# Minibinder variants against a bacterial pilus gene cluster protein

The target is a bacterial protein encoded in hypervariable junctions of pilus gene clusters.

Target sequence: MKPKTQQQMMSREPLEYYLSLAYSVTLDPDPEGGYVAQIRDLPGCFTQGETLEETMANIQEARELWIETAYEMGDAIPLPNNAIEYSGKFLLRMPKSLHRDLAQKAELEAVSLNQYISSVLSRSIS

Starting binder sequence: MSIEEKVRFFKKIAEKAKNINHEVVDEFIEFLKTLRPGLSDIEIARYGRFGKETEMTPLELANWYRTIVGILVRRAKRAQ

In silico complex, binder last:
């Protein structure tokens, strides 16, 4: 059945659901110094900064404002459209000491090295 | 004209524009200048370059205004 039911499935989730979604950020150096950043999946979600750290903080603030405002107004909030399919596998090379530390922490928590690394990365990018 | 009135005014103009063009981008840059000292000259120039290089729709521009105003309001509250 083609949904003539509009966008009801998009606007029925709690605000916290949309704020938790992982949107891709495009970040580019500006020719005159500093950086610009945007979230292409959220039309008009754009900011800038002097350093990478400042710019990343600003784009996360812009994301929150964009989503909160659209939610309050009842506008549809686009879901992240990561069109590139990723296998979830890649080769990571690291210093021997970091490898040892991660392996020891994973053993203490009774999880695999891969599981431990995935949990750390997930916390870092949220 | 208050910041909120300026945002509403520019949003109205952006919504009427069929496509982003030179005149709308120039009006956007002039609006950014009215947000000083909340935005520095460097920040305004950076936004202006991006706006000219991006083919935003009027809806995208309106959302951009809203986001900039929201950031400035949050910054003002943190300074208190």
């Amino acid at each position: 059945m083609k949904p003539k039911t509009q966008q009801q499935m998009m606007s029925r989730e709690p605000l916290e659901y949309y704020l938790s979604l992982a949107y891709s950020v495009t970040l580019d150096p500006d020719p005159e110094g500093g950086y610009v950043a945007q979230i292409r999946d959220l039309p008009g979600c754009f900011t800038q900064g002097e350093t990478l750290e400042e710019t990343m903080a600003n784009i996360q603030e812009a994301r929150e404002l964009w989503i909160e405002t659209a939610y309050e107004m009842g506008d549809a909030i686009p879901l992240p459209n990561n069109a590139i399919e990723y296998s979830g596998k890649f080769l990571l090379r690291m210093p021997k000491s970091l490898h040892r530390d991660l392996a020891q922490k994973a053993e203490l928590e009774a999880v695999s090295l891969n599981q431990y690394i995935s949990s750390v990365l997930s916390r870092s990018i949220s | 004209m208050s910041i909120e009135e300026k945002v509403r005014f520019f949003k109205k103009i952006a919504e009427k524009a069929k496509n982003i063009n030179h005149e709308v981008v120039d009006e956007f840059i002039e609006f950014l200048k009215t947000l000083r000292p909340g935005l520095s000259d460097i920040e305004i120039a950076r936004y202006g370059r991006f706006g000219k290089e991006t083919e935003m729709t009027p809806l995208e521009l309106a959302n951009w205004y809203r986001t900039i105003v929201g950031i400035l309001v949050r910054r003002a509250k943190r300074a208190q």

All structures and binding effects described here are computed predictions, not measurements.

## 1. F50M

The binder's Phe50, in helix 3, rests against target Gln38 and Phe46. If the F50M variant were made, would it lose grip on the target?

Result: No, its predicted grip stays about the same, and the starting design remains the parent sequence. Met50 meets target Val36 and Phe46, so another greasy side chain seems adequate in this setting.

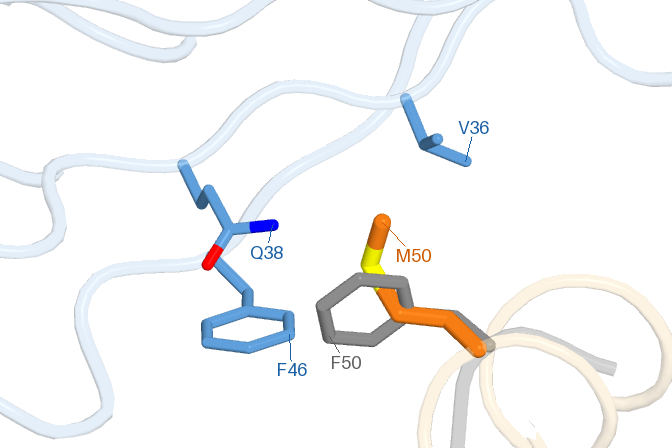
F50M beside target Val36, Gln38 and Phe46, with the old side chain gray, the new one orange and target residues blue. Throughout, dashed lines are the polar contacts of just the one model drawn; a bond that most other predictions lack is treated as absent in the text.

## 2. N63R

In helix 4, binder Asn63 hydrogen-bonds to the backbone of target Pro43 and touches Trp66. True or false: N63R would outperform the parent sequence in binding.

Result: False, the two are predicted to roughly tie, and Asn63 stays. Arg63 still touches target Trp66 and forms a salt bridge with Asp75, which may offset the lost hydrogen bond.

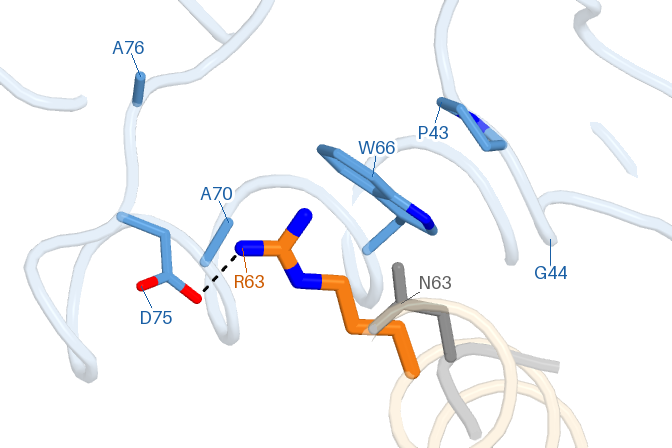
N63R among target Pro43, Trp66 and Asp75.

## 3. F50N

F50N puts a small polar amide where the binder's Phe50 ring meets target Gln38 and Phe46. What consequence do you predict for target engagement?

Result: Probably weaker engagement, so the edit is dropped. The variant cannot be placed reliably, but asparagine likely covers target Phe46 less well than hydrophobic phenylalanine or methionine.

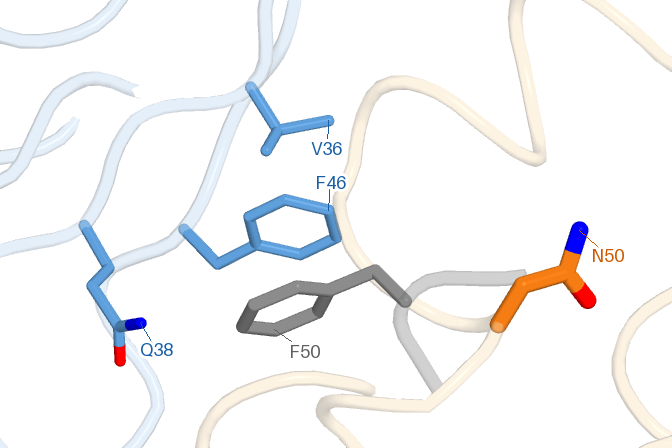
F50N laid onto the parent's pose, with target Val36, Gln38 and Phe46.

## 4. T67F

Binder Thr67, in helix 4, sits against target Ala62. Make a call on T67F: keep, cut, or indifferent?

Result: Cut; predicted binding worsens greatly. No trustworthy pose emerges, though a plausible explanation is that the ring is too bulky to fit where the binder and target helices meet.

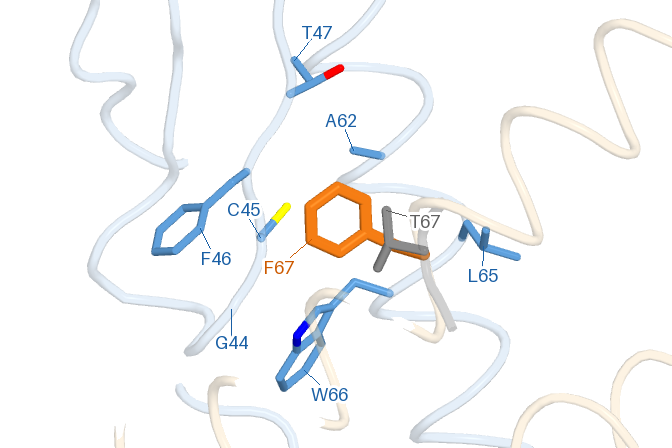
T67F among target Phe46, Ala62, Leu65 and Trp66.

## 5. R74I

From helix 4, binder Arg74 lies along target Glu61 and Leu65 and forms salt bridges with Glu61, Glu64 and Glu68. By your best estimate, does R74I strengthen, weaken or preserve binding?

Result: It weakens binding, by the computed estimate, and Arg74 stays. The new contacts are uncertain, but isoleucine has no charge to pair with this acidic patch, which probably explains the loss.

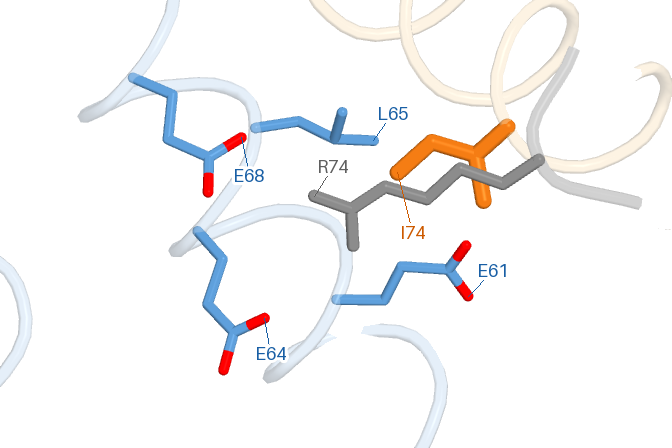
R74I facing target Glu61, Glu64, Leu65 and Glu68.

## 6. R75E

Binder Arg75, in helix 4, only grazes target Asn58. Is R75E an upgrade over the parent sequence for binding?

Result: No, it is a predicted downgrade and is discarded. The variant has no dependable pose. Reversing the charge may make this end of the helix less compatible with the target's glutamates.

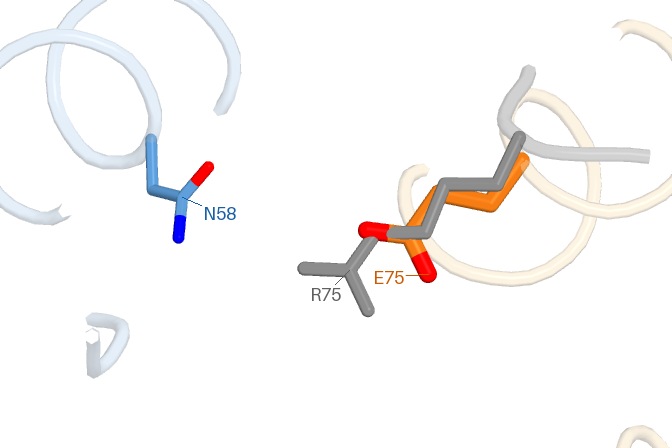
R75E near target Asn58.

## 7. G70R

Binder Gly70, in helix 4, makes only faint contact with target Leu65. If the G70R variant were made, would it lose grip?

Result: No, its predicted grip tightens, and G70R enters the parent sequence. Arg70 lies against target Leu65 and Thr69, hydrogen-bonds to Thr69 and forms a salt bridge with Glu72. Its long stem and charged tip apparently use surface that glycine cannot reach. Elsewhere, binder Glu60 gains contact with target Gly44, while binder Phe50 loses target Gln38.

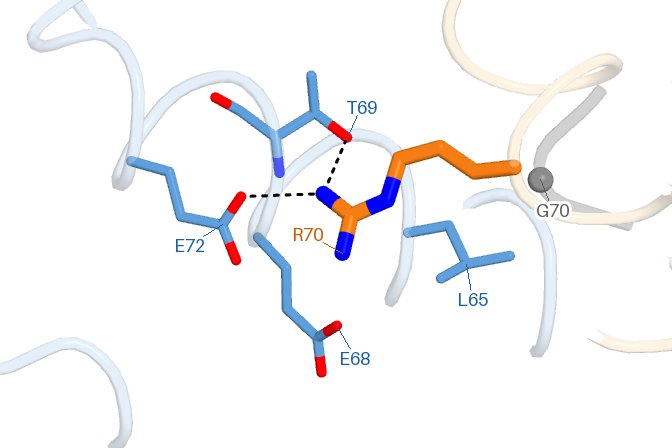
G70R with target Leu65, Glu68, Thr69 and Glu72.

## 8. R66K

Binder Arg66, in helix 4, now touches target Thr69 and Met73 and pairs with Asp75. True or false: R66K would outperform the parent sequence in binding.

Result: False, it is predicted to underperform, so Arg66 stays. Lys66 retains only target Thr69, suggesting that arginine's reach and broad tip matter beyond charge alone. Binder Ile71 gains target Glu61, but binder Glu43, Arg46 and Tyr47 lose some contact.

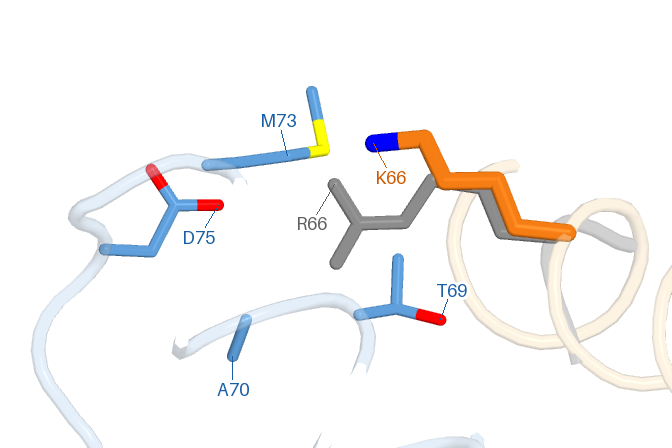
R66K beside target Thr69, Met73 and Asp75.

## 9. G51A

Binder Gly51, in helix 3, has no lasting contact with the target. What do you predict G51A does to target engagement?

Result: Stronger engagement is expected, and G51A is carried forward. Ala51 makes no steady contact either, but alanine favors helices more than glycine and may stabilize this one. Meanwhile, binder Arg75 gains a hydrogen bond to target Asn58 and a salt bridge with Glu61.

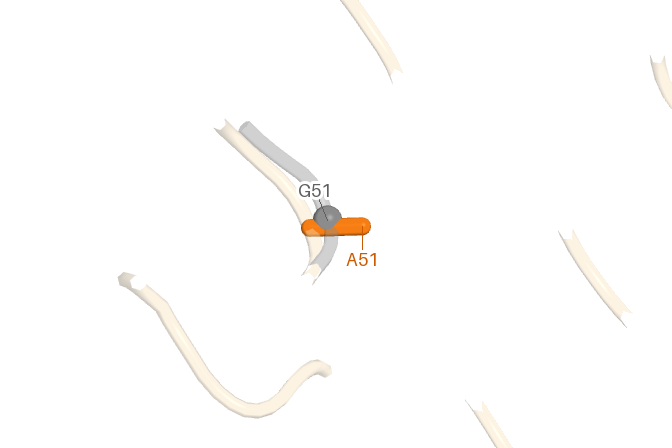
G51A, with no target residue close enough to be drawn.

## 10. W64A

Binder Trp64, in helix 4, presses against target Gly44 and Phe46. What is your call on W64A: keep, cut, or indifferent?

Result: Keep; predicted binding improves greatly, and W64A joins the parent sequence. Ala64 touches the same target residues, while binder Phe28 now reaches target Phe46 and binder Arg74 settles against target Glu61. Tryptophan may simply be too large here, with alanine letting the surfaces close up.

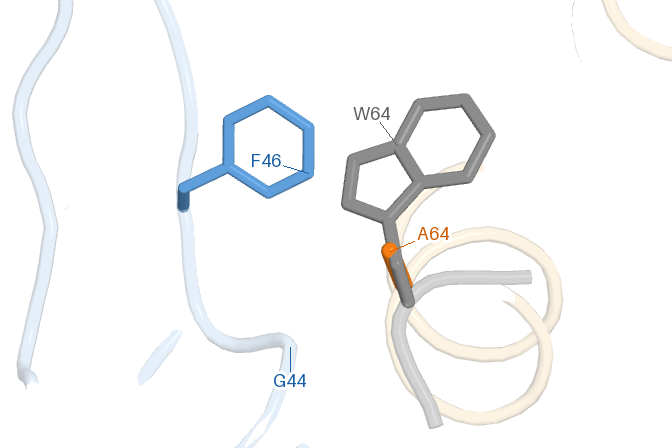
W64A opposite target Gly44 and Phe46.

## 11. R75N

Binder Arg75 now hydrogen-bonds to target Asn58 and forms a salt bridge with Glu61. Would you estimate that R75N strengthens, weakens or preserves binding?

Result: It weakens binding sharply, by this prediction, and is rejected. No reliable pose is available. Since both neutral asparagine and acidic glutamate fare worse, a long, positive side chain seems to matter here.

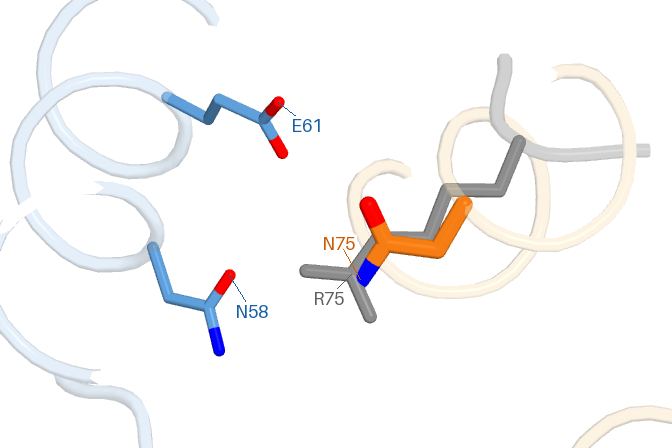
R75N near target Asn58 and Glu61.

## 12. I71A

In helix 4, binder Ile71 nestles against target Glu61, Ala62 and Leu65. Is I71A an upgrade over the parent sequence?

Result: No, it is a sideways move in predicted binding, and Ile71 stays. Ala71 merely brushes target Glu61 and Leu65, and binder Tyr47 loses its hydrogen bond to target Thr47. The contacts do not explain why this costs so little.

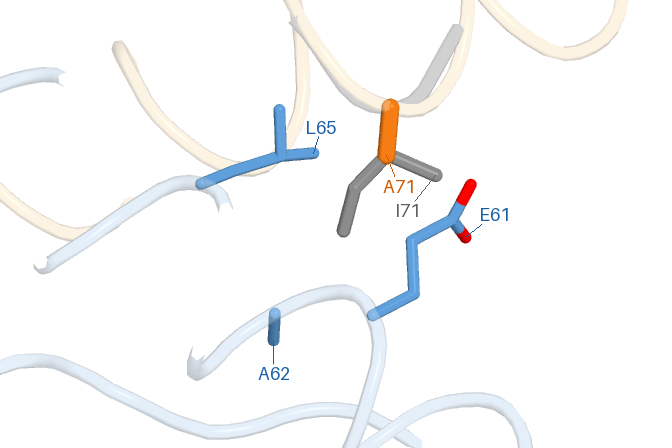
I71A with target Glu61, Ala62 and Leu65.

## 13. F50M

In the current parent sequence, binder Phe50 covers target Val36, Gln38 and Phe46. If the F50M variant were made now, would it lose grip?

Result: Yes, its modelled grip loosens, so Phe50 stays. Met50 keeps those partners and adds target Ala37, and binder Arg49 gains target Pro31, so lost contacts are not the explanation. Given the earlier tie, the rigid ring may matter more after the intervening edits.

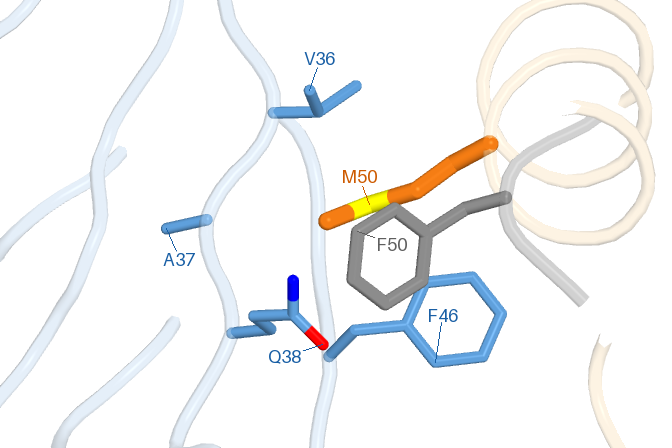
F50M with the parent binder laid onto the new pose, beside target Val36, Ala37, Gln38 and Phe46.

## 14. V24S

Binder Val24 lies in a loop and makes no consistent target contact. True or false: V24S would outperform the parent sequence in binding.

Result: True, it is predicted to outperform it, and V24S is adopted. Ser24 also lacks steady contact, so the effect is probably indirect, perhaps through loop shape. Binder Lys18 and Arg66 gain contact with target Met73, and binder Arg70 pairs with target Glu68, although binder Arg75 loses its hydrogen bond to target Asn58.

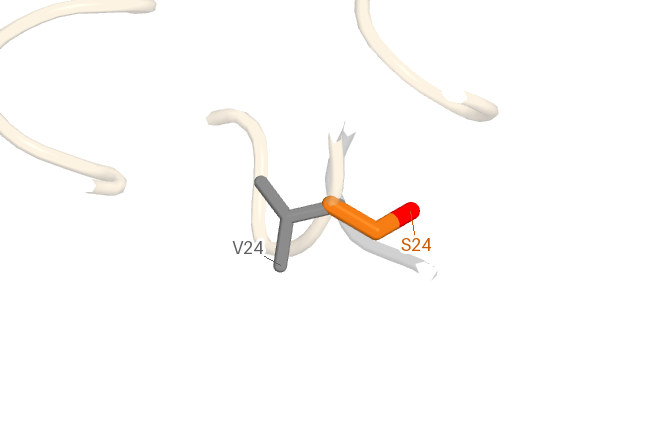
V24S, with no target residue near enough to be shown.

## 15. E60Q

Binder Glu60, in helix 4, leans on Pro43 and Gly44 of a target loop. What is the likely consequence of E60Q for target engagement?

Result: Essentially no change in engagement is predicted, and Glu60 stays. The similarly shaped Gln60 keeps both contacts, suggesting that the charge is dispensable.

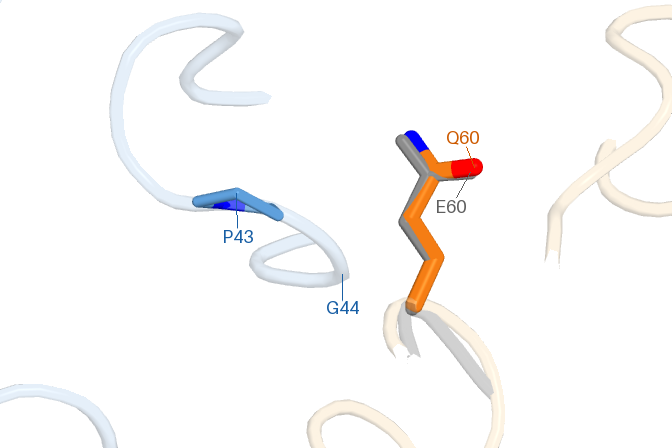
E60Q beside target Pro43 and Gly44.

## 16. R46P

From helix 3, binder Arg46 touches target Asp30 and Gln48, hydrogen-bonds to Gln48 and the Gly33 backbone, and forms a salt bridge with Glu50. Make a call on R46P: keep, cut, or indifferent?

Result: Cut; computed binding is far worse. Pro46 only rests against target Gln48, and binder Lys18 and Glu43 lose contacts, despite gains by binder Arg66 and Arg75. Proline cannot supply arginine's polar bonds and probably distorts the helix too.

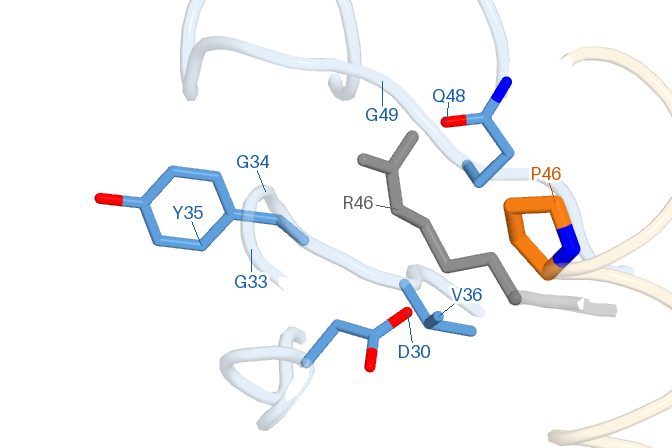
R46P among target Asp30, Gly33, Val36 and Gln48.

## 17. E60V

E60V puts a short, branched side chain where binder Glu60 touches target Pro43 and Gly44. By your best estimate, does it strengthen, weaken or preserve binding?

Result: It weakens predicted binding and is not kept. Val60 reaches target Pro43 but not Gly44. Since glutamine is tolerated, shorter reach or a poorer fit to the helix is a likelier cause than lost charge.

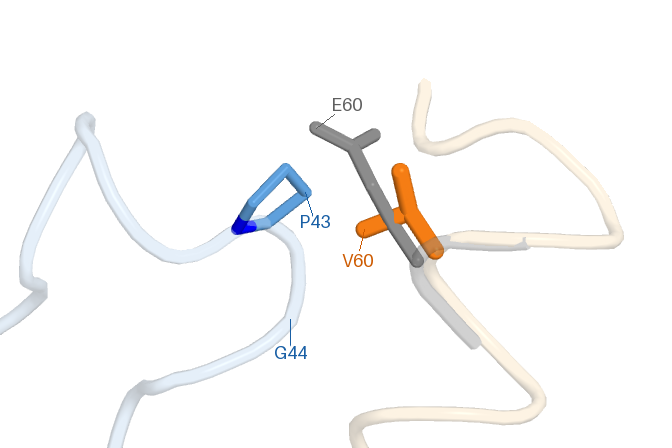
E60V beside target Pro43 and Gly44.

## What this target wants from a binder

The best design carries V24S+G51A+W64A+G70R. It is predicted to bind far better than the start, with a confidently modelled interface.

Final binder sequence: MSIEEKVRFFKKIAEKAKNINHESVDEFIEFLKTLRPGLSDIEIARYGRFAKETEMTPLELANAYRTIVRILVRRAKRAQ

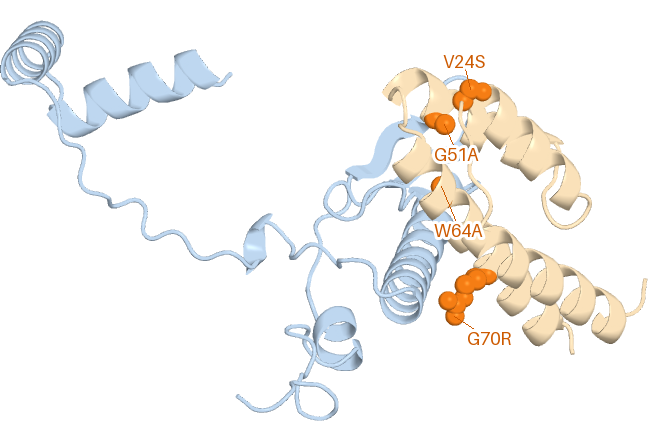
The final complex, with the target pale blue, the binder pale orange and side chains that differ from the start as orange spheres.

Binder helices 3 and 4 carry most of the modelled interface. On helix 3, the predictions favor arginine at 46 for polar bonds around target Gln48 and Glu50, and a hydrophobic residue at 50, preferably phenylalanine, over target Phe46. Binder Glu43, Tyr47 and Arg49 also make contact but are untested.

On helix 4, they favor small alanine at 64, compact threonine at 67, and glutamate or glutamine at 60. Arginines at 66, 70, 74 and 75 appear to suit the target's acidic helix, although Arg75 is not among the final design's steady contacts. Binder position 63 tolerates arginine and 71 tolerates alanine. Away from direct contact, alanine at 51 and serine at 24 are preferred.

The predictions argue against bulky rings at binder positions 64 and 67, proline at 46, asparagine at 50 and valine at 60. They also disfavor removing the positive charge at 74 or 75, and even the conservative swap to lysine at 66.